# Designing a nanobody against ribosomal protein eL33

The target was large ribosomal subunit protein eL33: MEAVISNFRSGRHNQVTNQMILLIDGIDKKEKTKDLMGKKVTWKSPKGKELRGEIIRAHGNKGAVRARFETGMPGQSIGTKVIIK

The starting nanobody, numbered sequentially rather than by an antibody scheme, was: QVQLVESGGGMVQPGGSLRLSCAASGFTFSYYADSWVRRAPGKGPEWVSYIWSRNGLRLYADSVKGRFTISRDNAKNTLYLQMNSLKPEDTALYYCARVDMSGSGRSYWGQGTQVTVSS

This is the structural model for those sequences.
Amino acid sequence: MEAVISNFRSGRHNQVTNQMILLIDGIDKKEKTKDLMGKKVTWKSPKGKELRGEIIRAHGNKGAVRARFETGMPGQSIGTKVIIK
Amino acid sequence: QVQLVESGGGMVQPGGSLRLSCAASGFTFSYYADSWVRRAPGKGPEWVSYIWSRNGLRLYADSVKGRFTISRDNAKNTLYLQMNSLKPEDTALYYCARVDMSGSGRSYWGQGTQVTVSS
């Protein structure tokens, strides 16, 4: 299952670069995201480094979700593909 | 060969409007996500908006939510960004990008179109 990382974050007082909004292929309604909570996400850098996270909540009503990564995400991850397992 | 070409930039006063266009050609994959990305002077890229090619899901950065609208004309293979209520902080080089969701996940980029919001 594939998704695209967006740059929606609310870090006005600290670095909140480890929470990202995902657009998920084939998921277009909030109701379809119920079974995705807790699923693992993996981003792979161009050099092969893997950063991992987890889907923690629905975002809006059109199937987007918020994922929390174990570490802050690099700027180059925004606008790129991630894998949901 | 794939190509993305942005147009529609220019100078506009605060509070004004512009519509950016991004013409796509040469792409062979049918699953993709399109986006607008901007780079303000001295800053890194900021993803502004996304649209999924199939389901029409749209997402916006908080800084542009309610002011910008992303859309797509599939018959013309063209992506649009309608920008209303423009502010000086919207000044940036605006790029369109396409992500191959059916293959390697590569992103393809245009050369950008300049938007300047100044009185």

Nothing was measured: all structures and effects on binding were computed predictions.

## CDR2 and its neighboring loops

The first candidate changed tryptophan 52 to phenylalanine and serine 107 to isoleucine, and predicted binding improved over the start. The starting nanobody had no reliable placement on the target. Now Phe52 in CDR2 lay against target Val4, Leu23, Ile24 and Asp25, while Ile107 in CDR3 grazed target Gly79. The smaller ring may have fitted this largely nonpolar patch better, although neither change was tested alone. Both were kept.

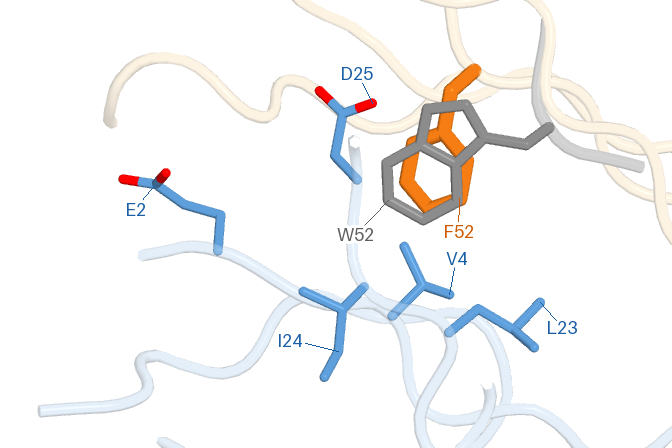
Tryptophan 52 (gray) to phenylalanine (orange), with target Val4, Leu23, Ile24 and Asp25 (blue). The close-ups each come from a single predicted structure, whose polar contacts are dashed; the text counts only contacts that most of the models share.

Following tyrosine 31 to arginine and tyrosine 50 to lysine, predicted affinity fell far below that of the best design so far. Tyr31 had packed against target Glu2 and Asp25 and hydrogen-bonded to the latter, while Tyr50 had covered target Val4 and Leu23. The candidate could not be placed reliably and was dropped. Flexible, charged chains were probably poor substitutes for one or both rings.

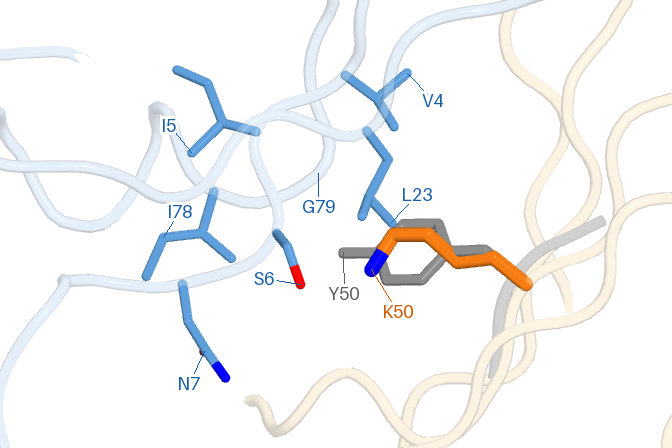
Tyrosine 50 to lysine, with target Val4, Ser6 and Leu23.

The binder was next changed by valine 99 to tyrosine alone, and a severe impairment of binding was predicted. Val99 in CDR3 had only brushed target Gly79 and Lys81, yet with tyrosine no convincing complex formed. Light contact apparently did not mean room for a large ring, and valine stayed.

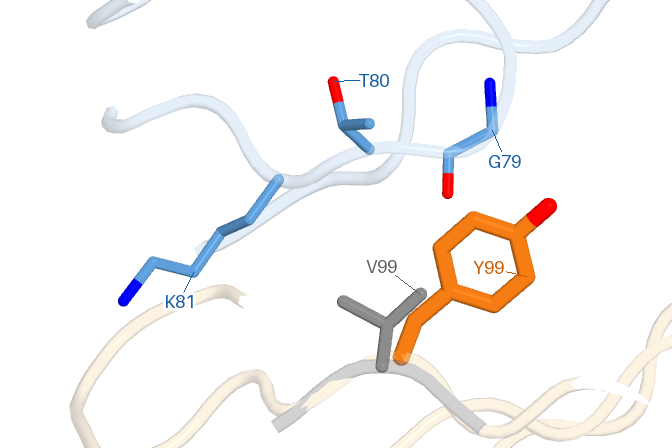
Valine 99 to tyrosine, overlaid on the earlier pose beside target Gly79, Thr80 and Lys81.

Modeling suggested that alanine 33 to valine with leucine 57 to glutamine tightened binding. Val33 packed against target Val4, which alanine had scarcely reached. Gln57 preserved leucine's contact with target Asp28 and added hydrogen bonds to the backbone of target Ile24, Gly26 and Ile27. An amide can both donate and accept such bonds, which plausibly suited this loop. Either change may have helped, and both were carried forward.

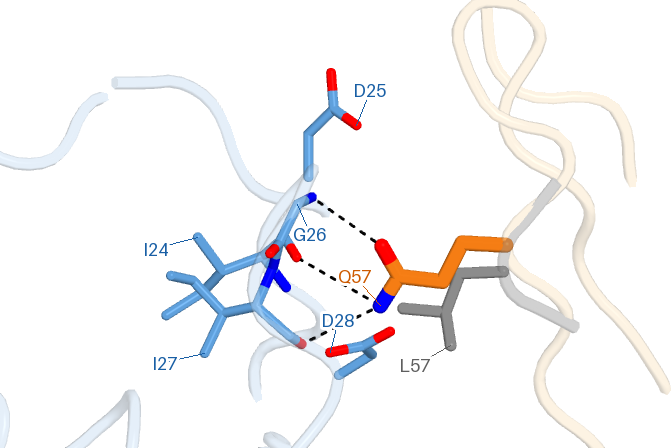
Leucine 57 to glutamine, with the target loop from Ile24 to Asp28.

## The target loop around Asp25

Changing phenylalanine 52 to lysine and glutamine 57 to asparagine greatly weakened predicted binding. No dependable pose remained, and the pair was discarded. Lysine put a charge where the ring had met target Leu23, Ile24 and Asp25, and asparagine, one carbon shorter than glutamine, may have fallen short of the loop backbone.

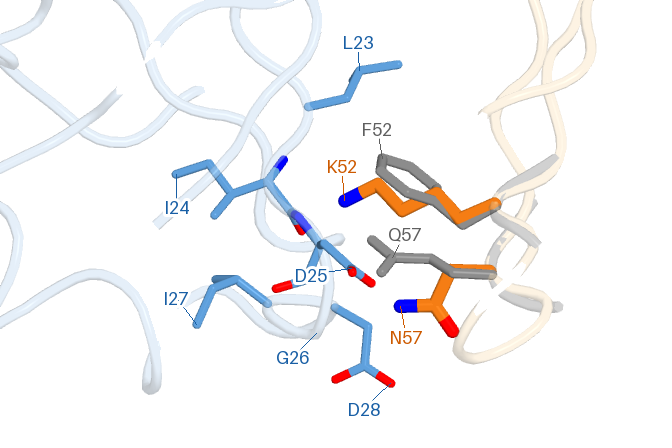
Phenylalanine 52 to lysine and glutamine 57 to asparagine, overlaid on the earlier pose beside target Leu23 through Asp28.

For tyrosine 31 to lysine with phenylalanine 52 to arginine, expected binding was much lower. Both rings had touched target Asp25, and Tyr31 also Glu2, so positive charges might have seemed complementary. The binder instead lost its defined placement, suggesting that charge could not repay the lost aromatic packing. Both rings were retained.

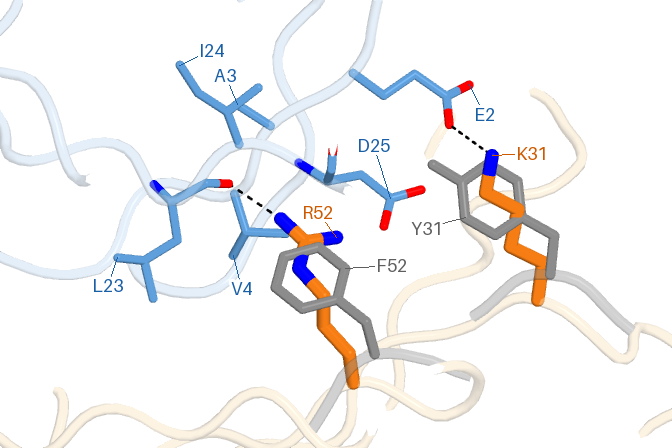
Tyrosine 31 to lysine and phenylalanine 52 to arginine, with target Glu2, Val4, Leu23 and Asp25.

With tyrosine 31 to phenylalanine and arginine 54 to tyrosine, predicted binding deteriorated sharply. Phenylalanine lacks the hydroxyl that presumably bonded Tyr31 to target Asp25. Arg54 had only skimmed that aspartate, but replacing it removed a nearby positive charge and introduced a rigid ring. Either change could have explained the uncertain pose, and neither was kept.

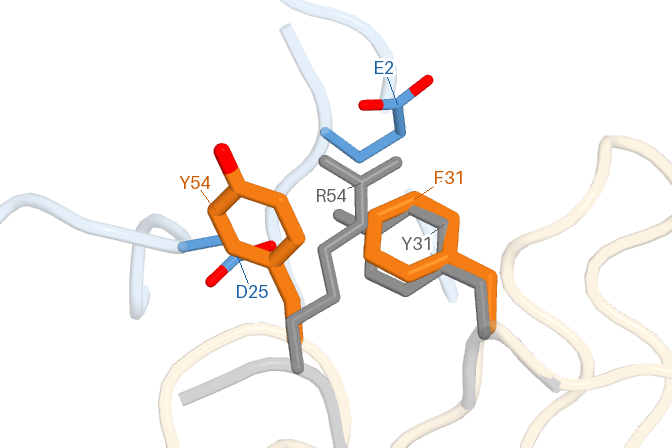
Tyrosine 31 to phenylalanine and arginine 54 to tyrosine, overlaid on the earlier pose beside target Glu2 and Asp25.

## Target backbone facing CDR3 and CDR2

Computed affinity decreased steeply after valine 99 to histidine and glycine 103 to glutamate. Histidine again placed a ring where valine had lightly met target Gly79 and Lys81. Gly103 had hydrogen-bonded through its backbone to target Lys81, perhaps in a conformation that glutamate could not easily adopt. The candidate gave no trustworthy complex and was set aside.

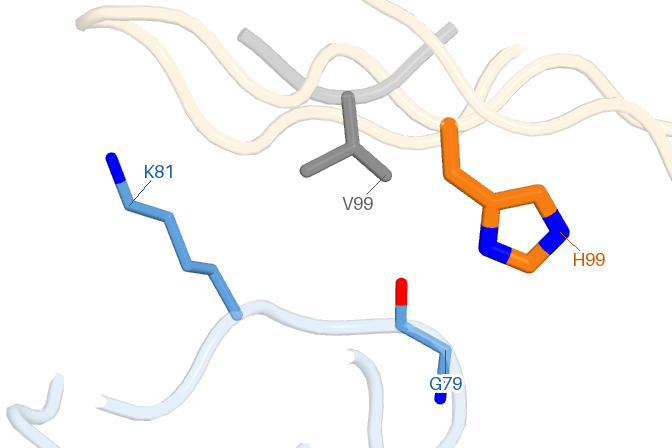
Valine 99 to histidine, with target Gly79 and Lys81.

The next candidate carried glutamine 57 to arginine and arginine 58 to lysine, and the predicted result was impaired binding. Arg57 still packed against target Asp28 and bonded to the backbone of target Ile24, Ile27 and Lys62. Position 58 made no lasting contact in either form. The bond to target Gly26 disappeared, as did the packing of binder Tyr31 against target Glu2, which may have accounted for the decline. The pair was not adopted.

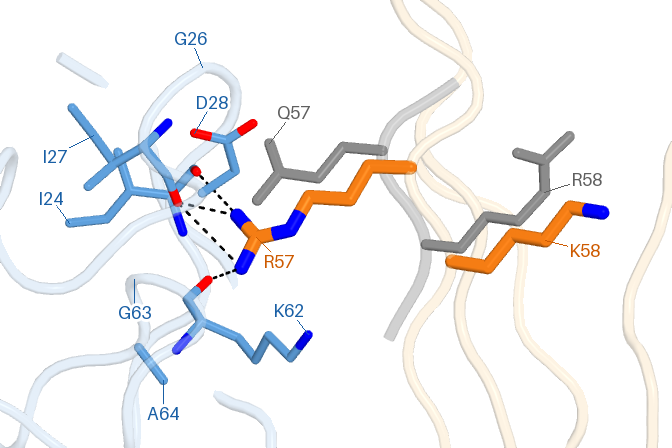
Glutamine 57 to arginine and arginine 58 to lysine, with target Ile24, Gly26, Ile27, Asp28 and Lys62.

In the modeled complex, asparagine 55 to threonine with valine 99 to threonine tightened binding. Thr55 kept the hydrogen bond to target Asp25 and added packing against it. Thr99 bonded to the backbone of target Gly79 and rested against Thr80. Threonine offers a hydroxyl at about valine's size, a plausible fit where rings had fared poorly. Elsewhere, Phe52 regained target Val4 and Ile107 settled against target Gly79 and Thr80, while Tyr31 and Val33 lost their packing against target Glu2 and Val4, respectively. Both changes entered the best design so far.

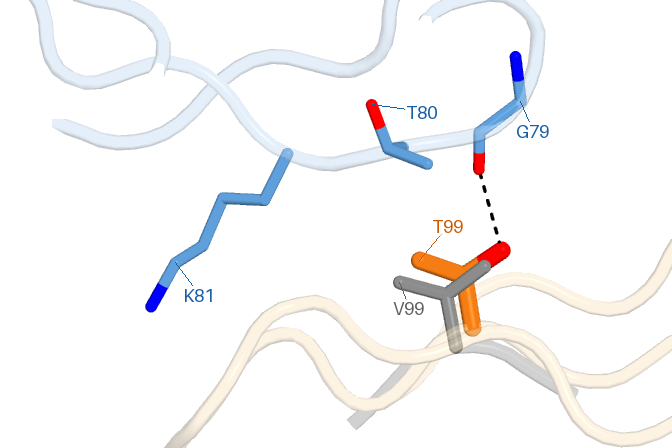
Valine 99 to threonine, with target Gly79, Thr80 and Lys81.

Changing methionine 101 to lysine and glycine 105 to lysine weakened predicted binding drastically. Met101 had lain across target Glu2, Ala3 and Lys81, and Gly105 had just reached target Thr80 and Lys81. New positive charges near Lys81 may have been repelled. With no credible pose, the candidate was dropped.

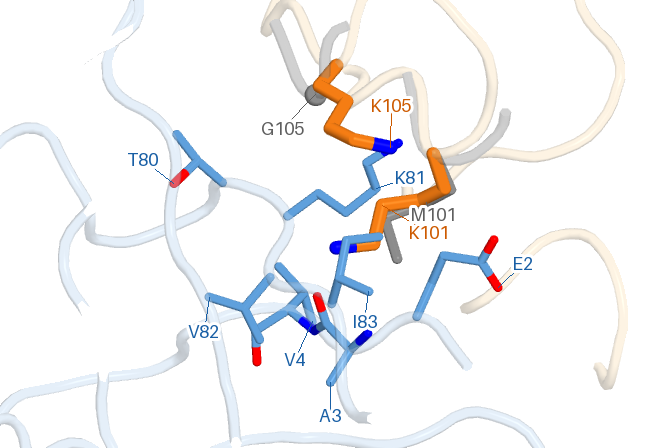
Methionine 101 to lysine and glycine 105 to lysine, overlaid on the earlier pose beside target Glu2, Ala3, Thr80 and Lys81.

For glutamine 57 to aspartate with methionine 101 to valine, computed binding was far lower. Gln57 had been bonding to the backbone of target Gly26 and Ile27. Aspartate could not donate such bonds and brought a negative charge near target Asp28, while valine probably lacked methionine's reach. The binder's placement became uncertain, and neither change survived.

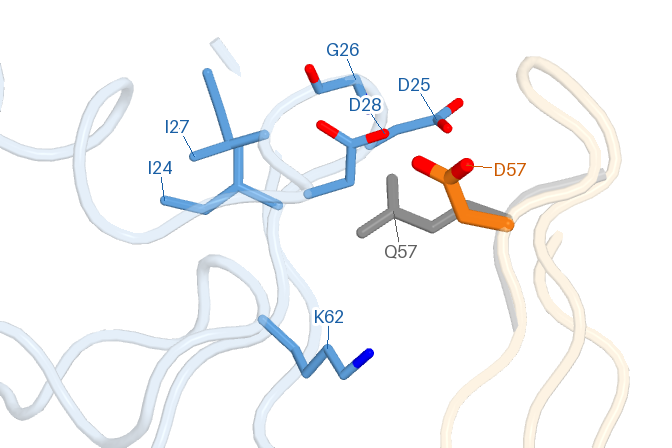
Glutamine 57 to aspartate, overlaid on the earlier pose beside target Gly26, Ile27 and Asp28.

## The target's Leu23 patch and its surroundings

With tyrosine 50 to leucine and arginine 54 to lysine, predicted binding deteriorated relative to the best design so far. Tyr50 had contacted target Val4, Ser6 and Leu23 and bonded to the Ser6 backbone, whereas leucine reached only Leu23. Lys54 grazed target Asp25 as arginine had. The smaller footprint at position 50 seemed the likelier cause, despite a new contact between binder Trp47 and target Ser6. Both changes were discarded.

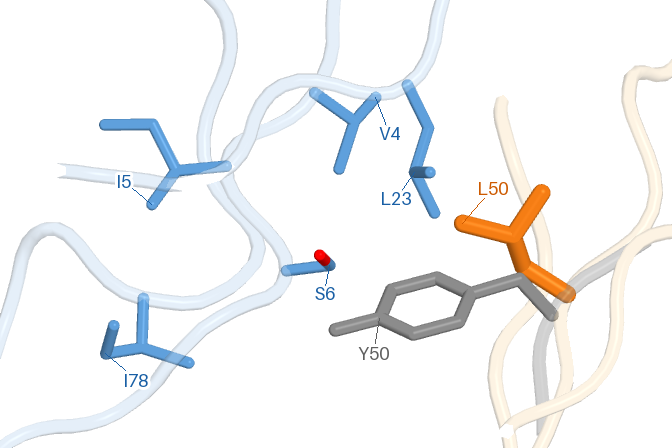
Tyrosine 50 to leucine, with target Val4, Ser6 and Leu23.

Expected affinity decreased greatly following threonine 55 to asparagine and glutamine 57 to alanine. Asn55 still bonded to target Asp25 but no longer packed against it, and Ala57 lost all steady contact with the target loop. Binder Tyr31 recovered its contact with target Glu2. Since earlier designs had tolerated Asn55, shortening residue 57 probably contributed, although it was not tested alone. The pair was rejected.

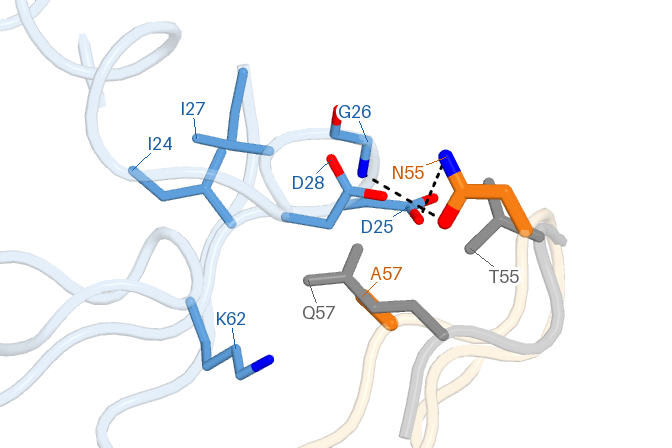
Threonine 55 to asparagine and glutamine 57 to alanine, with target Ile24 through Asp28.

The binder was then changed by leucine 59 to valine and glycine 105 to serine, and enhanced binding was predicted. Val59 touched target Leu23 as leucine had. Ser105 turned glycine's glancing contact into packing against target Lys81 and a hydrogen bond to its backbone. That bond offered a plausible explanation, though the two effects were not separated. Both changes were kept.

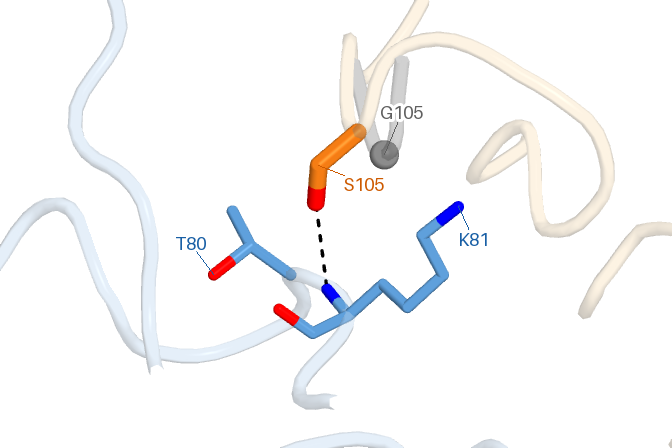
Glycine 105 to serine, with target Thr80 and Lys81.

Modeling indicated that tyrosine 50 to tryptophan, on its own, tightened binding. Trp50 still lay against target Ser6 and Leu23 but gave up the Val4 contact and the bond to the Ser6 backbone. The contacts therefore did not explain the gain, although the broader ring may have buried more surface. The change was kept.

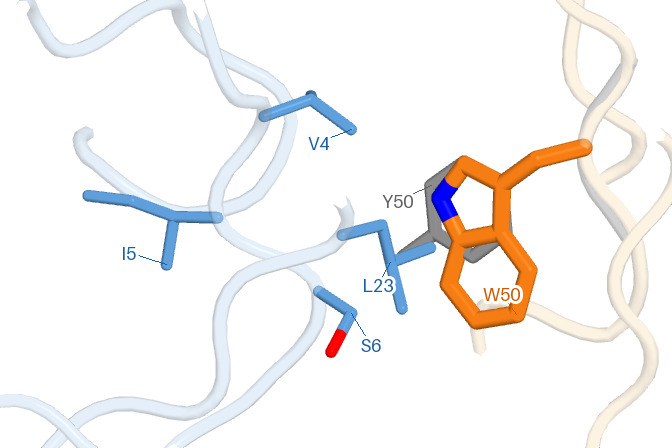
Tyrosine 50 to tryptophan, with target Val4, Ile5, Ser6 and Leu23.

## The whole interface

This last candidate was the best overall, with a confidently modeled interface and far better predicted binding than the start: QVQLVESGGGMVQPGGSLRLSCAASGFTFSYYVDSWVRRAPGKGPEWVSWIFSRTGQRVYADSVKGRFTISRDNAKNTLYLQMNSLKPEDTALYYCARTDMSGSSRIYWGQGTQVTVSS

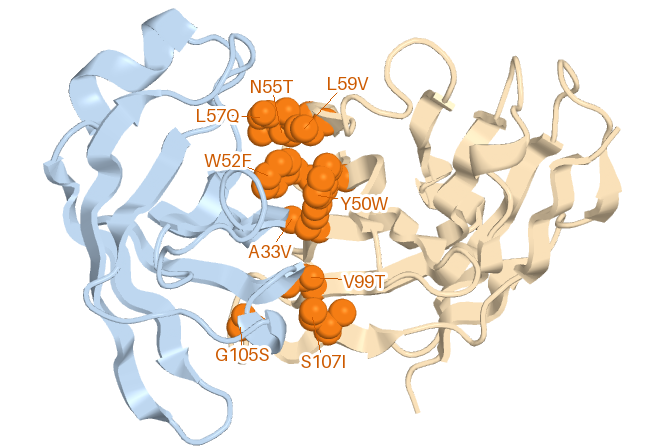
The final complex, with the target pale blue, the binder pale orange and side chains that differ from the start as orange spheres.

The predictions favored aromatic binder residues over the target patch around Val4, Ser6 and Leu23, namely Trp50 and Phe52, with nonpolar Val59 alongside. At the target loop from Asp25 to Asp28 they favored neutral hydrogen-bonding side chains: Tyr31 and Thr55 for Asp25, and Gln57 for the backbone. Along the target strand from Gly79 to Lys81, the preferred design used the small hydroxyl-bearing Thr99 and Ser105 and the backbone of Gly103 for hydrogen bonds, with Trp47, Met101 and Ile107 packing around them.

The predictions disfavored rings at binder position 99, shorter side chains at 50, 57 and 101, and new charges at the interface, even beside oppositely charged target residues. Most of these preferences were inferred from paired changes, since only tryptophan at 50 and tyrosine at 99 were tested alone.